# Recognition of a bacterial ribosomal subunit interface protein by an antibody Fv

The target is a bacterial ribosomal subunit interface protein: MKLAFWFDRVSTEGDIKRKIAKKLAGLDKYLKHVSSDLREGWVKLSKGERWGYKVKVDLKIPGKDVVAEGRDENLLTAVDQVMNKLQQGLKKKIGKEKAKRR

The starting Fv, numbered sequentially along each chain, is: VH: QVQLVQSGAEVKKPGSSVKVSCKASGYTFRRSAIHWVRQAPGQGLEWMGEIDPFDGEIDYNQRFKGRVTITADESTSTAYMELSSLRSEDTAVYYCARSLMLRGSLLTIWGQGTLVTVSS VL: DIVMTQTPLSLSVTPGQPASISCRSSQSVVDNNGFAFLHWYLQKPGQSPQLLIYEASNRASGVPDRFSGSGSGTDFTLKISRVEAEDVGVYYCMQTFKVPTTFGQGTKLEIK

Backbone model:
Amino acid sequence: MKLAFWFDRVSTEGDIKRKIAKKLAGLDKYLKHVSSDLREGWVKLSKGERWGYKVKVDLKIPGKDVVAEGRDENLLTAVDQVMNKLQQGLKKKIGKEKAKRR
Amino acid sequence: QVQLVQSGAEVKKPGSSVKVSCKASGYTFRRSAIHWVRQAPGQGLEWMGEIDPFDGEIDYNQRFKGRVTITADESTSTAYMELSSLRSEDTAVYYCARSLMLRGSLLTIWGQGTLVTVSS
Amino acid sequence: DIVMTQTPLSLSVTPGQPASISCRSSQSVVDNNGFAFLHWYLQKPGQSPQLLIYEASNRASGVPDRFSGSGSGTDFTLKISRVEAEDVGVYYCMQTFKVPTTFGQGTKLEIK
């Protein structure tokens, strides 16, 4: 999955982009029907309301985008929240598409 | 030869609006955010807002209470700042400035500035 | 809003002498990873601002090594080890920790 990163007033450690990409690669099993060159995600990292992180991911795939956001004091925990929401959104999108083909 | 070129100076009456343009060249417009900063004569710098041309998300300085509108046109690589309901204290030089995606608020390249004079 | 307070507001320096400018924020601009969202700009007469120091202590490309930045938390310092005529202008600190981005009032550096 090709990723574009946006950092809004947040710092990152040297391999944070790689860690996020590895987590988001776990969604590839729900994207088998999408060509690999069409699997694109936009990742925005920003501050939470008081402290911590907000993560927003927009999966730029054919049809409607699948979008989720998460918030936590820990960045990778916020990413896990996003992953869970994206997984649920992808399962729902796949179910609707299978129903239309039947 | 990355540069930001702004529109020319303007003289405005109180209560009117001004729209300043900022044309980017020498880089991919979607790869940077554009910020707007103003400076009243003999005064310091004041941040007005930013637009991320990649997804169009905008942050405004609430001090302007909805008088400022920031937009971008990717097809022309041009950002715009419109300030409405002008007052004499809005007389200032208005700058656009670029920040990179990975340092999204660090202003690295600045336009030449646009003087806006508000007088009755 | 994070208020940035610079001292002094004006500084007159004999060429070759050191200069020091203080910037204090109303709250910490350093995150849990130890990164300082504090930057320094120079606005030379008649010019747009130019980046000098980013993230408290890193010199921007092309900035002479007589410029250095230090500090953490709420207290930051810009130092010029030997002031030269080309250093004349107004120095601003800027925080990018929270929206809105805010600047210090500026410090005008002049040559005696």

All structures and binding effects here are model predictions, and experiments might show otherwise.

## CDR-H2 and the surface around Trp6 and Lys44

The first mutant changes H:Asp52 to Met, H:Ser105 to Gly and L:Phe97 to Leu (H: and L: mark the antibody's heavy and light chains; unprefixed residues are the target's). In the parent, meaning the best design so far, these residues respectively graze Trp6, rest against Arg9 and contact Lys47. The mutant severely underperforms in silico. It yields no reliable binding pose, and the loss cannot be assigned to any one substitution.

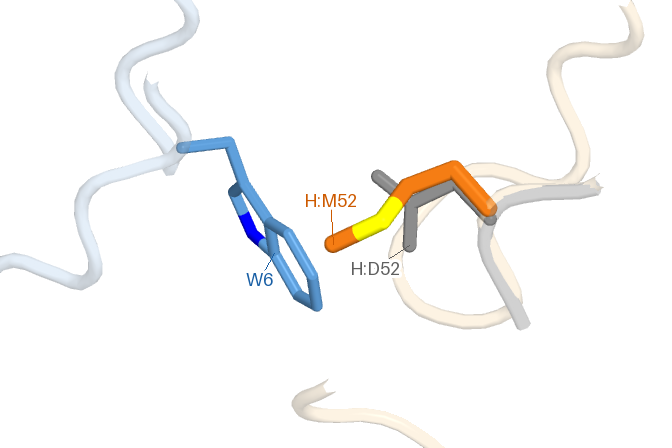
H:Asp52 to Met is superimposed on the parent's pose near Trp6, with the old side chain gray, the new one orange and the target blue. Dashes in these pictures mark polar contacts in a single prediction; only those that persist from model to model count as bonds in the text.

H:Glu57 to Trp replaces a carboxylate that forms salt bridges with Lys44 and Lys56. The substitution is predicted to be strongly deleterious, leaving no dependable model of the complex. A bulky, neutral indole probably cannot stand in for a negative charge between these lysines.

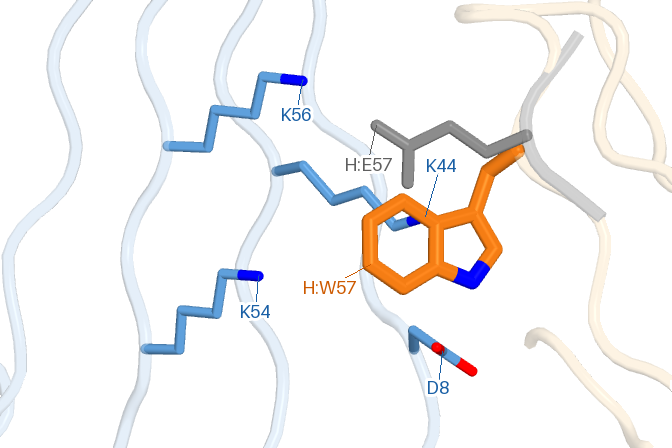
H:Glu57 to Trp is overlaid on the parent's pose beside Asp8, Lys44, Lys54 and Lys56.

The next mutant combines H:Arg30 to Lys, H:Asp52 to Phe and L:Lys98 to Glu. Both original heavy-chain residues only brush Trp6, while L:Lys98 hydrogen-bonds to Arg9 through its backbone. The modelled interface improves, and this mutant becomes the parent. H:Phe52 lies against Trp6, Asp8 and Lys44, H:Lys30 meets Trp42 despite the like charge of nearby Lys60, and L:Glu98 keeps the backbone bond. H:Asp55 also gains a salt bridge to Lys44. Filling the space beside Trp6 with an aromatic ring plausibly helps, although its contribution is not isolated.

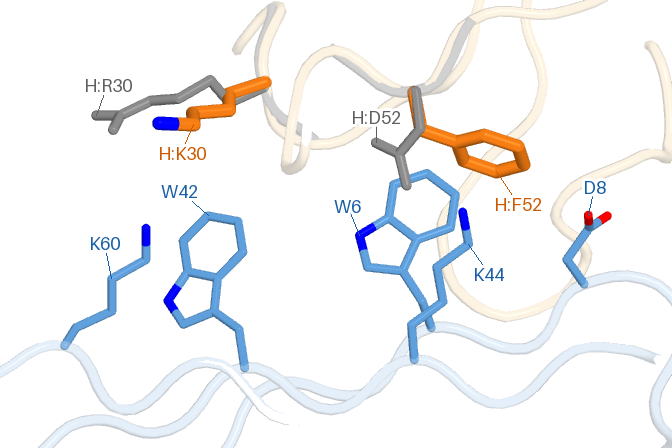
H:Arg30 to Lys and H:Asp52 to Phe appear with Trp6, Asp8, Trp42, Lys44 and Lys60, the old binder overlaid on the new pose.

## CDR-H3 and the strand at Phe7

H:Phe54 to Tyr, H:Met101 to Ile and L:Asp31 to Leu are tested together. H:Phe54 contacts Trp42 and Lys44, H:Met101 touches Ala4 and Trp6 while pairing with the Phe7 backbone, and L:Asp31 hydrogen-bonds to Ser11. The modelled interface deteriorates sharply, and the Fv cannot be placed with confidence. An added hydroxyl, a newly branched side chain or a lost polar contact could each be responsible.

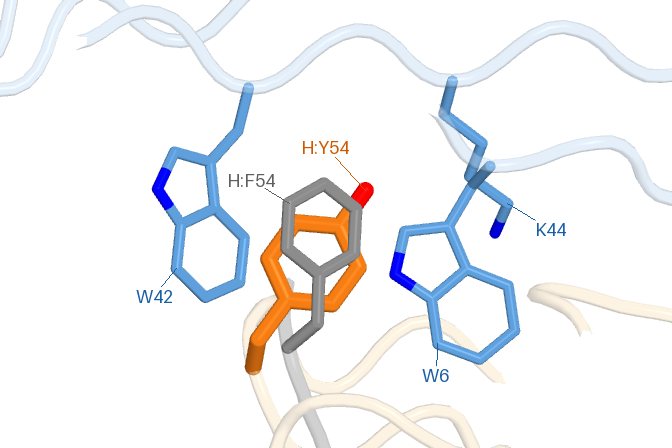
H:Phe54 to Tyr is superimposed on the parent's pose with Trp6, Trp42 and Lys44.

H:Leu102 to Pro alters a residue that leans against Phe7. In silico, this mutant underperforms by a wide margin and has no trustworthy pose. Proline restricts the backbone and lacks an amide hydrogen, so it likely disrupts the pairing of CDR-H3 with the target strand.

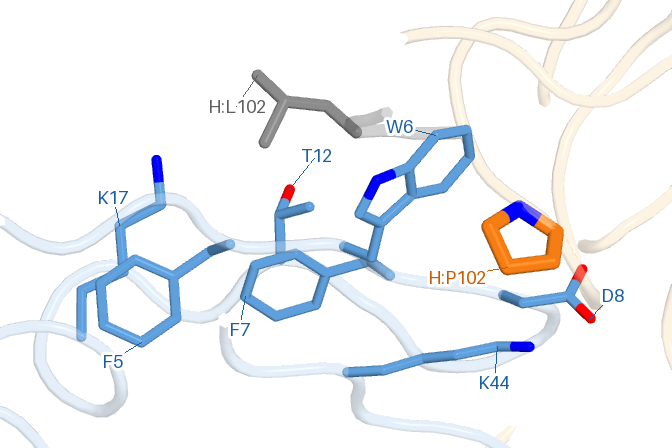
H:Leu102 to Pro is overlaid on the parent's pose among Phe5, Trp6, Phe7, Asp8 and neighboring target residues.

## Both chains around Arg9

H:Ser105 to Thr accompanies L:Glu98 to Asp. The serine hydrogen-bonds to Asp8 and Arg9, and the glutamate's backbone bonds to Arg9. The pair is predicted to be neutral, so the parent stays. H:Thr105 still touches Arg9 but loses the hydrogen bonds, whereas L:Asp98 adds a salt bridge to Lys47. Gain and loss may roughly cancel.

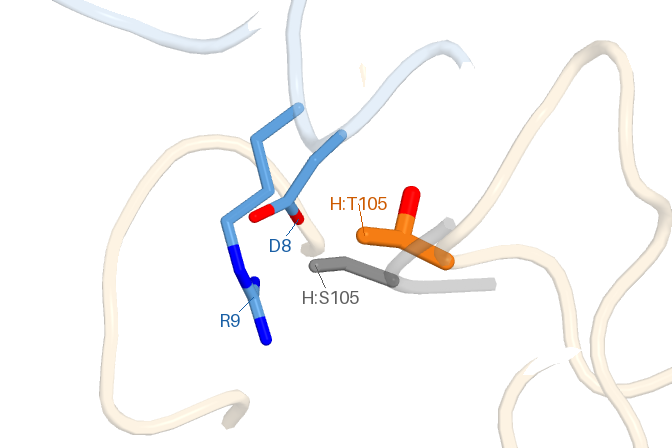
H:Ser105 to Thr is shown with Asp8 and Arg9.

L:Val99 to Trp enlarges a side chain that sits against Arg9. The mutant underperforms in silico. The indole retains that contact and reaches Glu49, but H:Lys30 loses touch with Trp42, suggesting that extra bulk here disturbs the fit elsewhere.

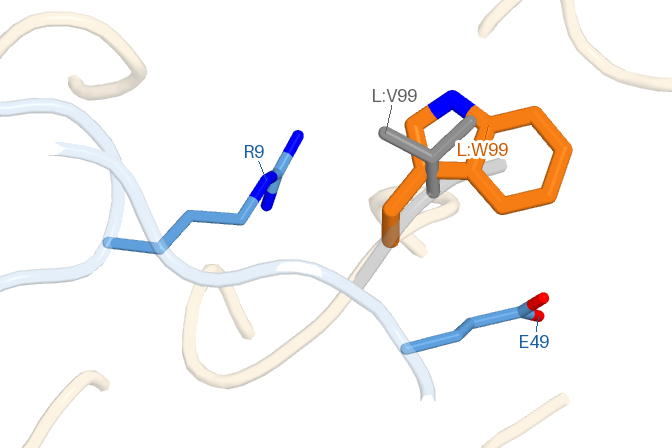
L:Val99 to Trp is shown with Arg9 and Glu49.

H:Ser105 to Glu, made alone, replaces the serine bonded to Asp8 and Arg9. This substitution is predicted to be beneficial and is carried forward. The glutamate lies along Arg9 and hydrogen-bonds to its backbone, while H:Leu102 gains backbone pairing with Phe7 and H:Met101 loses its packing against Ala4 and Trp6. The longer side chain may reseat the loop favorably, though with the like charge of Asp8 nearby, the contacts explain the result only partly.

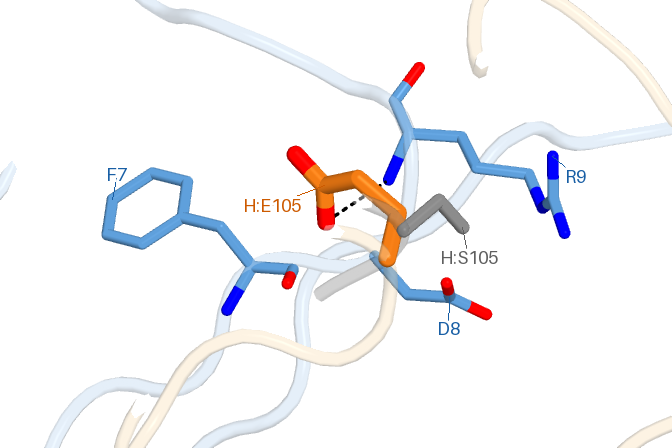
H:Ser105 to Glu appears beside Phe7, Asp8 and Arg9.

## The aromatic face of Trp6 and Trp42

H:Phe54 to Pro is paired with H:Gly104 to Tyr. The phenylalanine covers Trp42 and Lys44, and the glycine makes only a backbone hydrogen bond with Phe7. The modelled interface deteriorates. H:Tyr104 keeps that bond and reaches Trp6, Asp8 and Lys44, but H:Pro54 retains only Trp42, which H:Lys30 no longer touches. Losing the CDR-H2 ring may outweigh the new contacts, or tyrosine may be too large for its site.

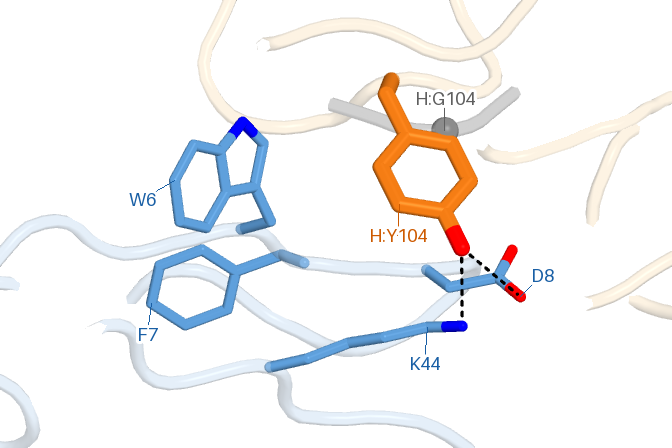
H:Gly104 to Tyr is shown with Trp6, Phe7, Asp8 and Lys44.

Another mutant carries H:Lys30 to Arg and L:Phe35 to Thr, whose original side chains touch Trp42 and Ser11 respectively. It performs about as well as the parent in silico and is not retained. H:Arg30 gives up Trp42 and remains near Lys60, while L:Thr35 adds a hydrogen bond to Ser11. Both positions may be tolerant, or the effects may offset each other.

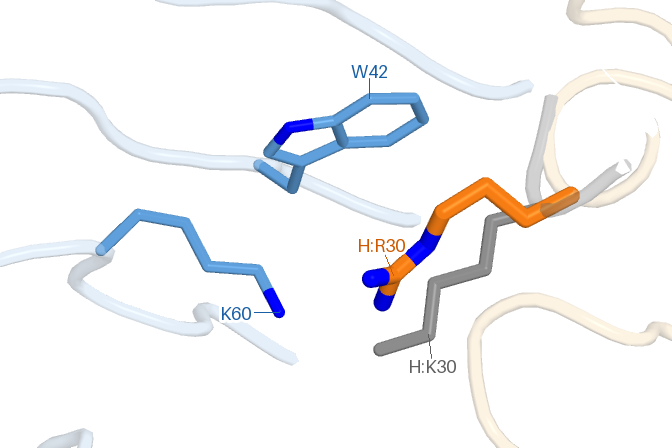
H:Lys30 to Arg appears with Trp42 and Lys60.

H:Phe52 to Leu comes with L:Phe97 to Glu. The first ring rests on Trp6 and Lys44, and the second residue bonds to Lys47 through its backbone. Together the substitutions are predicted to be deleterious. H:Leu52 keeps the same partners and L:Glu97 adds a salt bridge to Lys47, but hydrogen bonds from L:Asn33 to Ser11 and from L:Glu98 to Arg9 disappear. These losses, or a poorer fit of leucine against the indole, could account for the result.

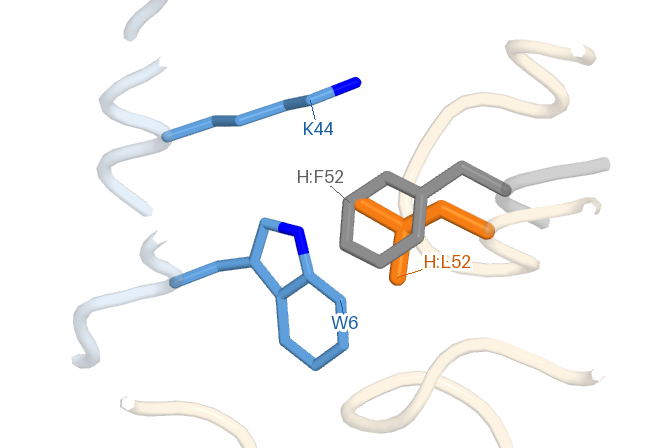
H:Phe52 to Leu is shown with Trp6 and Lys44.

H:Arg31 to Pro and H:Gly104 to Leu replace an arginine that contacts Trp6 and the glycine paired with Phe7. The mutant outperforms the parent in silico and takes its place. H:Pro31 nestles against Trp6 and Trp42, with its backbone hydrogen-bonded to Trp6. H:Leu104 preserves the strand pairing and adds packing against Trp6, Phe7 and Asp8. Fuller nonpolar enclosure of Trp6 is a likely reason, though neither substitution can be credited alone.

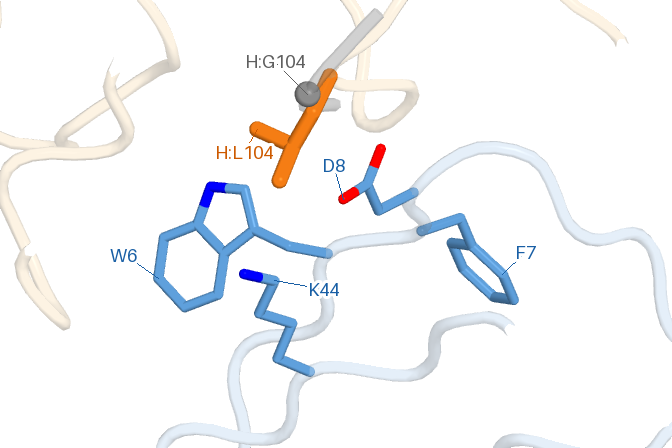
H:Gly104 to Leu appears among Trp6, Phe7, Asp8 and Lys44.

H:Pro31 to Arg is then combined with H:Glu105 to Asn and L:Phe97 to Lys. The parent residues engage Trp6 and Trp42, Arg9, and Lys47, respectively. Here the modelled interface deteriorates. The replacements keep those contacts, so the local picture explains little. Elsewhere, H:Arg103 loses its hold on Phe7 and Val10, and L:Asp31 its bond to Ser11. The shift toward positive charge may also suit this lysine-rich target poorly.

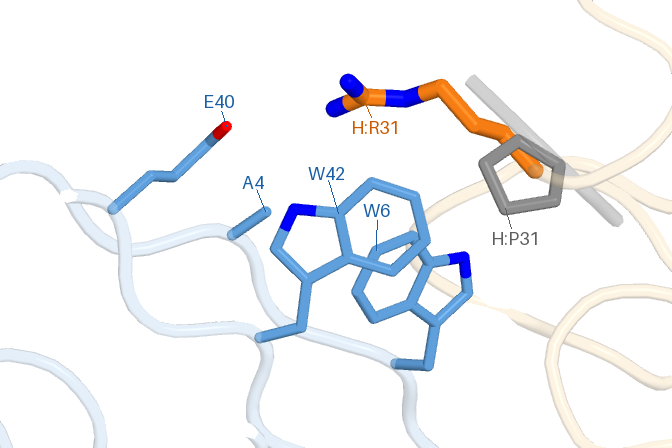
H:Pro31 to Arg is shown with Ala4, Trp6, Glu40 and Trp42.

## CDR-L1 and the loop from Arg9 to Ser11

L:Phe37 to Asp exchanges a ring lying against Arg9 and Val10 for a short acid. The substitution is predicted to be highly deleterious. The pose shifts, the aspartate only skims Arg9 and Lys47, and L:Asn33 loses its hydrogen bonds to Ser11. A charge complementary to arginine apparently cannot replace the ring's packing surface.

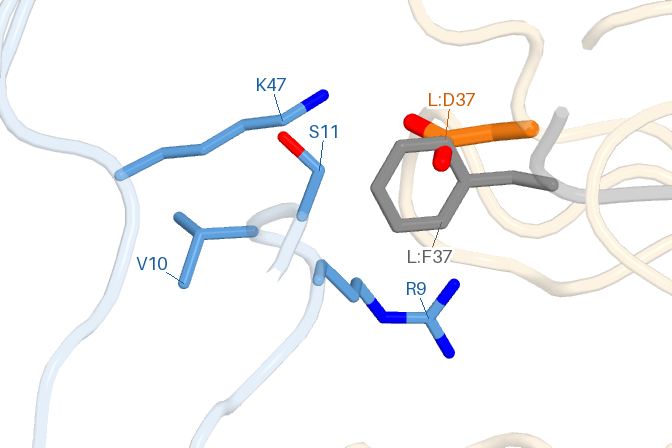
L:Phe37 to Asp appears with Arg9, Val10, Ser11 and Lys47.

L:Phe37 to Gln puts a longer, neutral side chain at the same contact with Arg9 and Val10. This mutant also underperforms greatly in silico. Glutamine makes only marginal contact with Arg9 and Ser11, and although L:Glu55 gains a hydrogen bond to Ser11, L:Asp31 and L:Asn33 lose theirs. Both polar replacements suggest that the ring positions the target loop for its neighbors' hydrogen bonds.

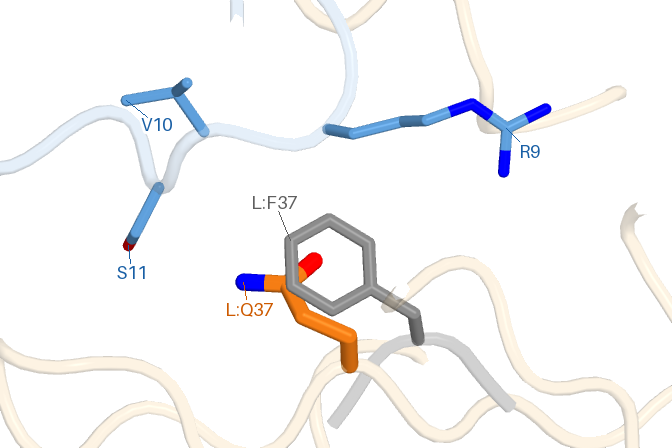
L:Phe37 to Gln is shown with Arg9, Val10 and Ser11.

## The whole interface

The best design carries H:Arg30 to Lys, H:Arg31 to Pro, H:Asp52 to Phe, H:Gly104 to Leu, H:Ser105 to Glu and L:Lys98 to Glu. It far outperforms the starting Fv in silico, and its interface is modelled with confidence.

Its sequence is: VH: QVQLVQSGAEVKKPGSSVKVSCKASGYTFKPSAIHWVRQAPGQGLEWMGEIFPFDGEIDYNQRFKGRVTITADESTSTAYMELSSLRSEDTAVYYCARSLMLRLELLTIWGQGTLVTVSS VL: DIVMTQTPLSLSVTPGQPASISCRSSQSVVDNNGFAFLHWYLQKPGQSPQLLIYEASNRASGVPDRFSGSGSGTDFTLKISRVEAEDVGVYYCMQTFEVPTTFGQGTKLEIK

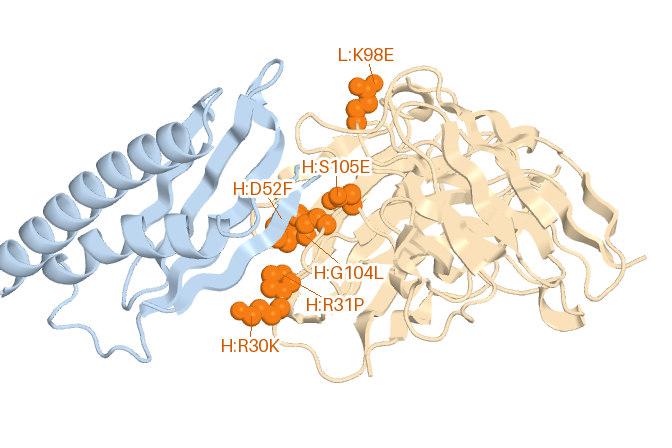
The whole final complex shows the target in pale blue and the binder in pale orange, with side chains that differ from the start as orange spheres.

The predictions favor a binder that pairs CDR-H3 with the Phe7 backbone, through H:Leu102 and H:Leu104, and covers Trp6 and Trp42 with nonpolar side chains. H:Pro31, H:Phe52, H:Phe54 and H:Leu104 supply that cover, although each is tested only in combination. Single substitutions give firmer support for an acid at H:Glu57 facing the lysines around Lys44, for the long acidic side chain of H:Glu105 along Arg9, and for the aromatic ring of L:Phe37 against Arg9 and Val10. A salt bridge from H:Glu50 to Arg9 and hydrogen bonds from L:Asp31 and L:Asn33 to Ser11 add polar support in the model.

The predictions disfavor proline in place of H:Leu102, tryptophan in place of H:Glu57 or L:Val99, and polar replacements for L:Phe37. An added salt bridge or side-chain contact does not ensure a better modelled interface, and must be weighed against what is lost elsewhere.